# A nanobody against the CUB domain of mouse complement C1r subcomponent-like protein

The starting design is a 117-residue nanobody that lies across several strands and adjoining loops of the target, the CUB domain of mouse complement C1r subcomponent-like protein. All structures and binding effects described here are predicted by computation, and none has been measured at the bench.

Target sequence: SVLLAQQSPQQLTSPGYPEPYLKGQESHTDIEAPEGFAVRLTFQDFDLEPSPDCEGDSVTISTGGTDATRLCGRQGSPLGNPPGHREFVSSGRSLRLTFQAHSSSKSKITHLHKGFLALYQAV

Starting nanobody: QWQLVESGGGLVQAGGSLRLSCTASGFTFRRYSFGWYRQTAGNEREWVAFITNIGSTTYADSVKGRFTISRDNAKNTVYLQMNSLKPEDTAVYYCAAQKLNSPKYSWGQGTPVTVSS

Structure prediction before any mutation:
Amino acid sequence: SVLLAQQSPQQLTSPGYPEPYLKGQESHTDIEAPEGFAVRLTFQDFDLEPSPDCEGDSVTISTGGTDATRLCGRQGSPLGNPPGHREFVSSGRSLRLTFQAHSSSKSKITHLHKGFLALYQAV
Amino acid sequence: QWQLVESGGGLVQAGGSLRLSCTASGFTFRRYSFGWYRQTAGNEREWVAFITNIGSTTYADSVKGRFTISRDNAKNTVYLQMNSLKPEDTAVYYCAAQKLNSPKYSWGQGTPVTVSS
């Protein structure tokens, strides 16, 4: 999907948040700001299954340029790479967020994860 | 049928404080995020503060350090504590509700605030 950022905060969540996300879900979101603005995104809640290098469930943030940041785990946990209080600011007018829940039946099923709540705005 | 009702506005001298309230009815309060906005005559509404369904907050630069947004889920009420008020804060203040996963806002009727110098 494509979202248009405004100077006031706007919400973006994983599918079904705050209910636990389902395995096999994914979403692709492009956020565009008006000319002369960048997109700033922060996570207000983040709870994904952790994995080494976030190879399992992940949120991937692309701010432009050459790098993307892959996130997983839960705020306050040493496991995975949770976003903490980091601000993600696009280099241009666009920021891409990709959510991917690994559809593996090998994980322990007793753990349920909410997904994420993010705020974005044009800055 | 849902409603948002603001209260607590009034006249206050510069440097003073006011506390605005926004009481919500007719929907599941805990599943909504809320914002305060303000508007002066002839201008567009300006965002002031935002509080998520889990209680995290963010503020416009013009009010950081002076205003505090909070919520009480048991009372279905959102608050805006306004301290160190300036004449520039004079406006009609509106509460707005946003359901998770929705771009649309539901608005209250507004409560006027006047800050005299």
């Amino acid at each position: 999907s494509v979202l248009l950022a405004q100077q006031s905060p706007q919400q973006l969540t994983s599918p079904g948040y705050p209910e636990p996300y389902l395995k096999g879900q994914e979403s692709h979101t492009d956020i565009e700001a008006p000319e002369g603005f960048a997109v700033r995104l922060t996570f207000q809640d983040f709870d994904l299954e952790p994995s080494p290098d976030c190879e399992g469930d992940s949120v991937t943030i692309s701010t432009g340029g050459t790098d993307a940041t892959r996130l997983c785990g839960r705020q306050g946990s040493p496991l995975g790479n949770p976003p903490g209080h980091r601000e993600f600011v696009s280099s241009g007018r666009s920021l891409r967020l990709t959510f991917q829940a690994h559809s593996s039946s090998k994980s322990k099923i007793t753990h349920l994860h909410k997904g994420f709540l993010a705020l974005y705005q044009a800055v | 049928q849902w409603q948002l009702v603001e209260s607590g506005g009034g006249l206050v001298q510069a440097g003073g404080s006011l506390r605005l309230s926004c009481t919500a009815s007719g929907f599941t309060f805990r599943r909504y995020s809320f914002g305060w906005y303000r508007q002066t005559a002839g201008n567009e509404r300006e965002w002031v503060a935002f509080i998520t369904n889990i209680g995290s907050t963010t503020y416009a630069d013009s009010v950081k350090g002076r205003f505090t947004i909070s919520r009480d889920n048991a009372k279905n009420t959102v608050y805006l504590q306004m301290n160190s008020l300036k004449p520039e804060d004079t406006a009609v203040y509106y509460c707005a509700a946003q359901k998770l996963n929705s771009p649309k806002y539901s608005w209250g009727q507004g409560t006027p605030v006047t800050v005299s110098s």

Numbering runs sequentially along each chain, with no antibody scheme. The nanobody's framework W47 and CDR2 residues F50 and T58 gather around target P9, while T52, I54 and S56 cover target L117, L119, D45 and Q44. CDR3 stretches from target P9 to Y17. In the middle, target Q11 hydrogen-bonds with the nanobody's S33 and Q98.

Every swap is in the nanobody, and each mutant is built on and compared with the template, the best design so far.

## CDR2 and its neighbouring loops

The first mutant is S33G/I54L/L100H/N101D. In the template, S33 and N101 hydrogen-bond to target Q11 and T13, I54 rests against target D45, and L100 lies on target Y17. The mutant is predicted to bind far worse, and it cannot be placed reliably on the target. Losing the serine hydroxyl and making CDR3 more polar could both hurt, but the effects cannot be separated.

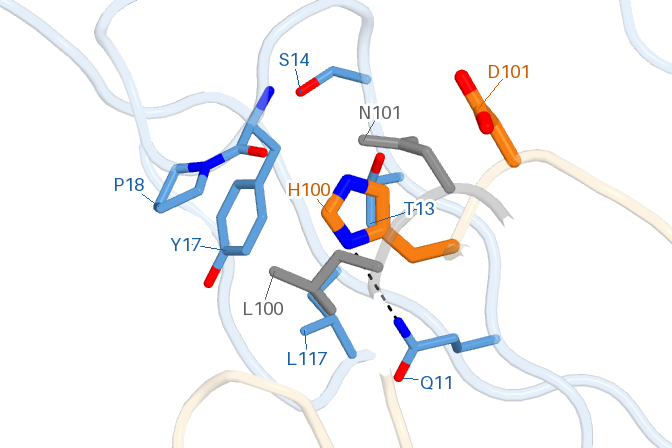
L100H and N101D near target Q11, T13 and Y17, with old side chains in gray, new ones in orange and target residues in blue. In every panel, a dashed line is a polar contact in that particular model; some don't hold up in repeat predictions, and the text doesn't count them.

F50Y/I54N changes the ring that touches target P9, Q11 and L119, along with the isoleucine beside target D45. It scores far below the template, with no trustworthy arrangement of the complex. Both swaps add polar groups to hydrophobic side chains, and burying those without partners may be costly.

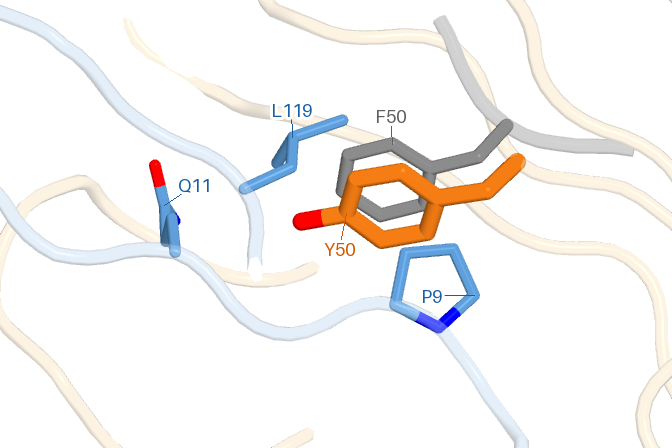
F50Y beside target P9, Q11 and L119.

In R31V/I54K, the CDR1 arginine being replaced only grazes target E19, while I54 leans on target D45. The pair is predicted to destabilize the complex severely, leaving its geometry uncertain. One might expect a lysine to pair with the target aspartate, but any such attraction fails to rescue this mutant.

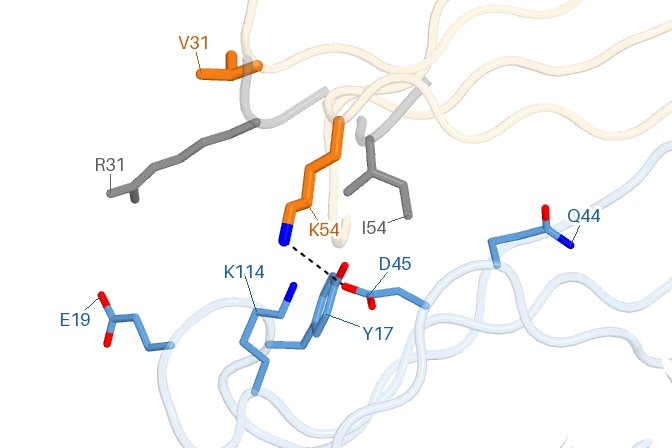
I54K and R31V with target E19, Q44 and D45.

## Around target Q11, T13 and Y17

K99S shortens a CDR3 lysine that makes only glancing contact with target Q11. Predicted binding is about the same, so the template stays. The serine is just as peripheral, and although the nanobody's F50 slips off target P9, the lysine side chain appears to contribute little.

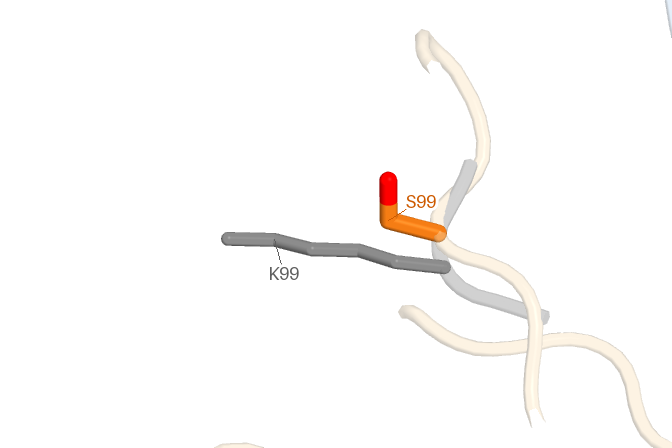
K99S, with no target residue near enough to be drawn.

F50W/Q98G/L100F/Y105T alters the ring over target P9, Q11 and L119, the glutamine bonded to target Q11, the leucine on target Y17, and the tyrosine bonded to the backbone of target P9. The result falls far below the template, and no dependable binding mode emerges. Removing hydrogen-bonding side chains while enlarging packed ones may disturb too much at once.

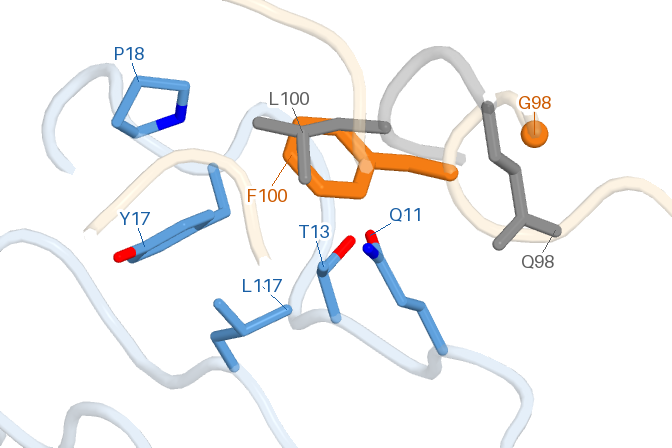
L100F and Q98G with target Q11, Y17 and L117.

N101G removes the side chain that hydrogen-bonds to target T13. It scores about level with the template and is not kept. Glycine hardly reaches T13, while the nanobody's L100 gains contact with target P18. Either the hydrogen bond is worth little, or the new packing makes up for it.

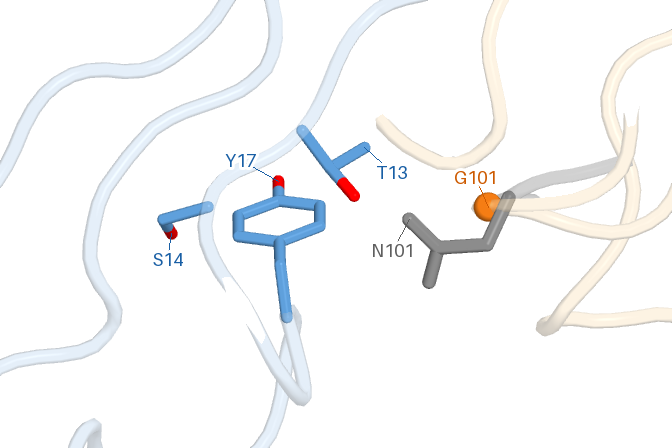
N101G near target T13, S14 and Y17.

I54Y/T58I/L100M/N101L replaces residues that meet target D45, P9, Y17 and T13, respectively. This mutant is predicted to bind much worse. Its position on the target is too uncertain for contacts to explain why. I54 has again changed in a heavy loss, though always in company.

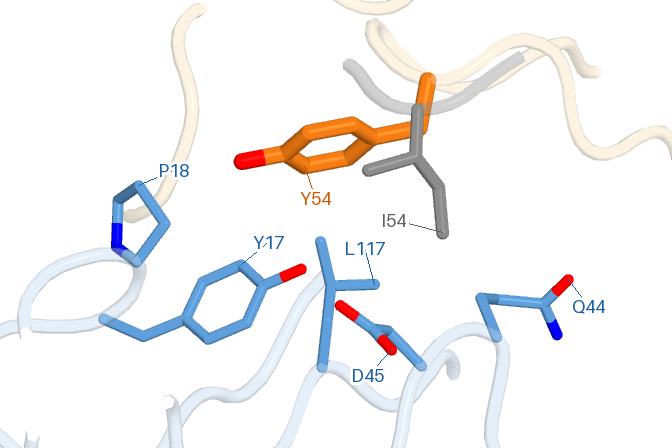
I54Y with target Q44, D45 and L117.

Q98T/L100I/N101G/P103N stays within CDR3. Q98 and N101 hydrogen-bond to target Q11 and T13, L100 touches target Y17, and P103 has no lasting contact. The mutant is predicted to bind far better and becomes the template, with all four swaps carried forward.

T98 and G101 only skim the target, but I100 reaches target L117 as well as Y17. N103 lies against target Q10 and hydrogen-bonds to the backbone of target Q11, and the backbones of the nanobody's K99 and S102 now bond to Q11 too. Proline restricts the main chain and lacks an amide hydrogen, so replacing it may let the loop settle along the target strand, although this mutant cannot assign credit to one swap.

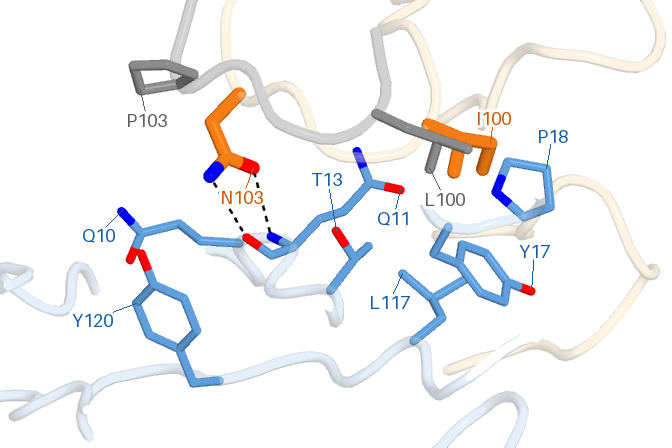
L100I and P103N with target Q10, Q11, Y17 and L117.

G101K puts a long, charged side chain where glycine just brushes target Q11 and T13. It scores below the new template. The lysine does settle against T13, and the nanobody's T52 picks up target L119, so lost contacts are not the explanation. Perhaps the remodelled loop needs glycine's flexibility, or tolerates the charge poorly.

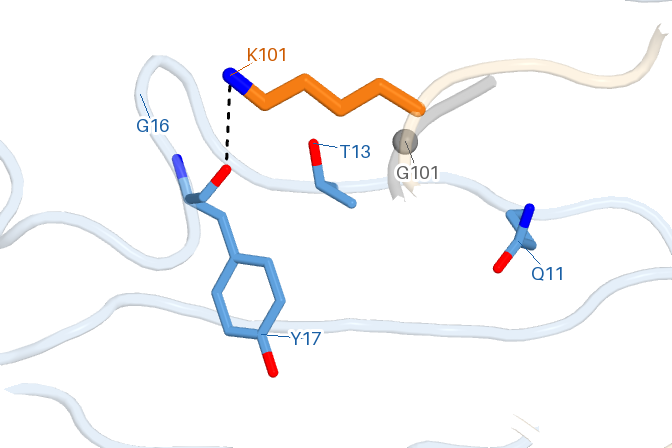
G101K near target Q11, T13 and Y17.

N53H changes a CDR2 asparagine at the fringe of target Y17 and L117. The swap is predicted to stabilize the complex and joins the template. Histidine both packs against Y17 and hydrogen-bonds to it, while the nanobody's I100 gains target P18. Here the credit belongs to a single swap, probably because a polar ring suits both the aromatic and polar sides of a tyrosine's chemistry.

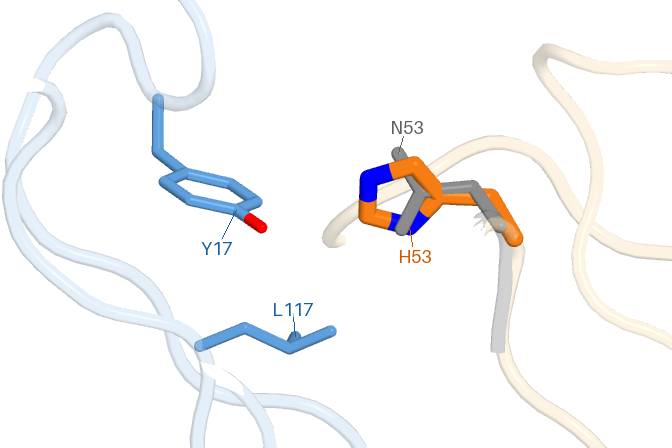
N53H beside target Y17 and L117.

S33H/S102Q changes two hydrogen-bonding partners of target Q11, with S102 bonding through its backbone. Predicted binding is essentially unchanged, and neither swap is kept. Both bonds survive, H33 reaches target L117, and the G101 backbone bonds to Q11, but the nanobody's F50 loses its contact with Q11. The gains and the loss may cancel.

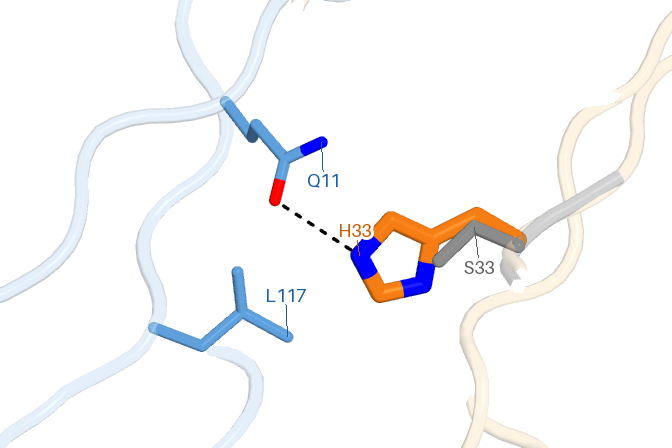
S33H with target Q11 and L117.

## CDR2 over target P9, L119 and Q44

T58V/K99S replaces a threonine resting on target P9 and a lysine whose backbone bonds to target Q11. This mutant scores above the template, and both swaps go forward. S99 keeps the backbone bond, while V58 touches target L119 as well as P9. Valine is close to threonine in shape, with a methyl in place of the hydroxyl, which should suit this nonpolar patch. Since K99S alone was neutral, T58V is the likelier cause, though that earlier test had a different CDR3.

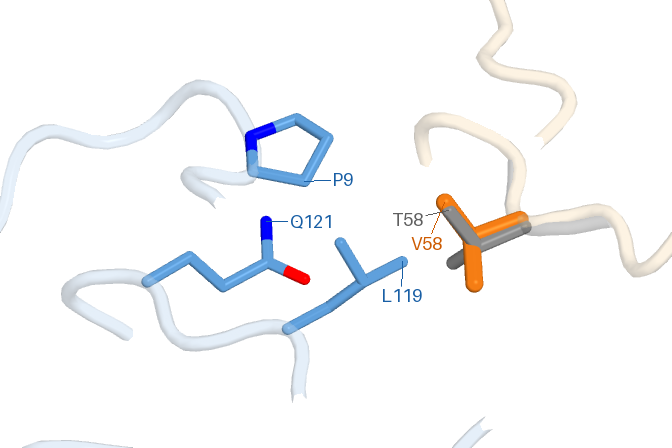
T58V with target P9, L119 and Q121.

Next comes H53V/I54F/S56T/G101Q. In the template, H53 bonds to target Y17, I54 meets target D45, S56 now hydrogen-bonds to target Q44, and G101 sits lightly by target Q11 and T13. Predicted binding drops sharply.

V53 loses the hold on target Y17. F54 spreads over target Q44, D45 and L117, T56 keeps its bond, and Q101 bonds to the Y17 backbone. Contacts shift elsewhere too, with F50 leaving target Q11 and V58 leaving target L119. Losing histidine probably matters, given its benefit alone, and added bulk may also displace CDR2.

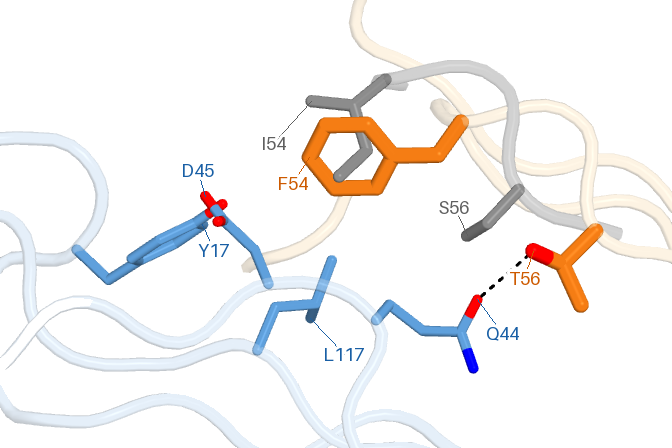
I54F and S56T with target Q44, D45 and L117.

S56W/V58E exchanges the serine bonded to target Q44 and the valine on target P9 and L119. It is predicted to destabilize the complex greatly. The tryptophan contacts target T42, Q44 and H85 but gives up the hydrogen bond. The glutamate keeps P9 and forms a salt bridge with target R40, yet loses L119. These new contacts may not repay the lost ones, or the cost of putting a charge beside a nonpolar patch.

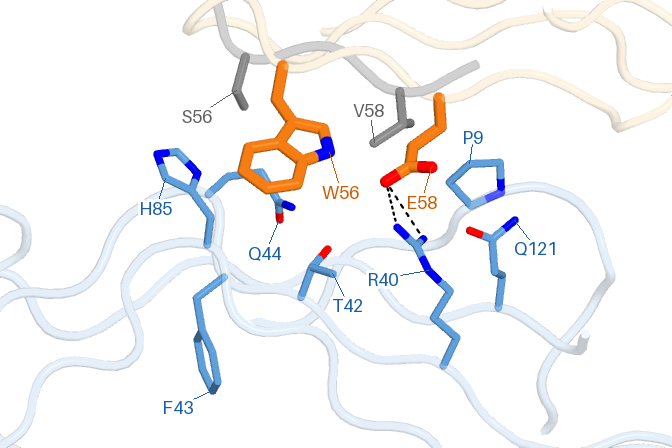
V58E and S56W with target P9, R40, Q44 and H85.

## CDR3 along target Q10 and Q11

S99K/N103P restores two starting residues. S99 bonds through its backbone to target Q11, while N103 touches target Q10 and bonds to the Q11 backbone. The mutant is predicted to bind worse. K99 retains its bond, but proline makes no stable contact, and the nanobody's S102 loses its backbone bond to Q11. Y105 regains its original bond to target P9, evidently without making up the difference. As position 99 seemed indifferent earlier, the proline is the likely cause.

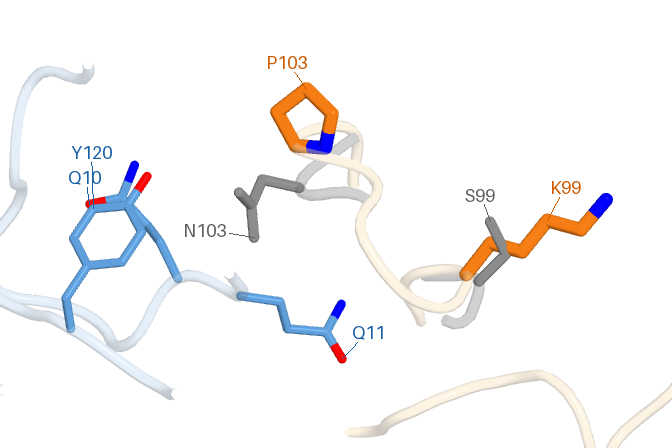
N103P and S99K with target Q10, Q11 and Y120.

In T52V/I100L/G101F/S102G, the outgoing T52 touches target Q44 and L117, I100 covers target Y17 and P18, G101 grazes target Q11 and T13, and the S102 backbone bonds to Q11. The mutant scores below the template. V52 trades target L117 for L119, L100 keeps the same partners, and F101 scarcely meets Y17. G102 loses the backbone bond, while Y105 again bonds to target P9. The resemblance to the previous mutant suggests that CDR3 is slipping toward its starting arrangement, though no single swap can be blamed.

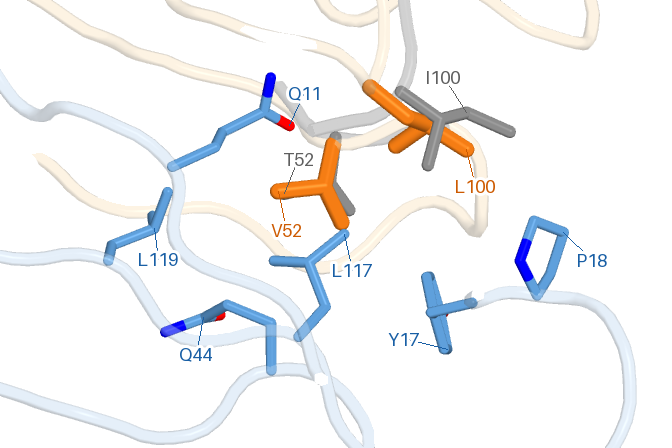
I100L and T52V with target Y17, P18, Q44, L117 and L119.

## The whole interface

The best design is N53H/T58V/Q98T/K99S/L100I/N101G/P103N. It is predicted to bind far better than the starting nanobody, and its interface is modelled with confidence.

Final nanobody: QWQLVESGGGLVQAGGSLRLSCTASGFTFRRYSFGWYRQTAGNEREWVAFITHIGSTVYADSVKGRFTISRDNAKNTVYLQMNSLKPEDTAVYYCAATSIGSNKYSWGQGTPVTVSS

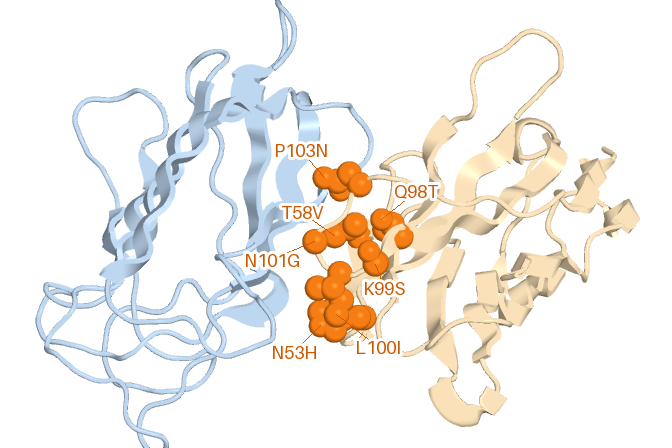
The final complex, with the target in pale blue, the nanobody in pale orange and side chains that differ from the start as orange spheres.

The predictions favor a binder that surrounds target Q11 with hydrogen bonds, here from S33, N103 and the backbones of S99 and S102. Loop shape seems to matter more than side-chain identity at binder positions 99 and 102, while glycine at 101 and asparagine at 103 suit the favored arrangement. Target Y17 favors a hydrogen-bonding ring at binder position 53 and, together with target P18, accommodates an aliphatic side chain at 100.

The patch formed by target S8, P9 and L119 takes aromatic and compact nonpolar cover from the binder's Y37, W47, F50 and V58. Beside it, the binder's T52, I54 and small, polar S56 fit against target L117, D45 and Q44.

The predictions argue against lysine at binder position 101 and probably proline at 103. They also caution against bulk at 56, charge at 58 and replacing F50 or I54, although those swaps appear only in combinations. Larger side chains often add contacts without improving predicted binding, so the favored designs keep CDR3 close along target Q11 and preserve the packing on target P9, Y17 and L119.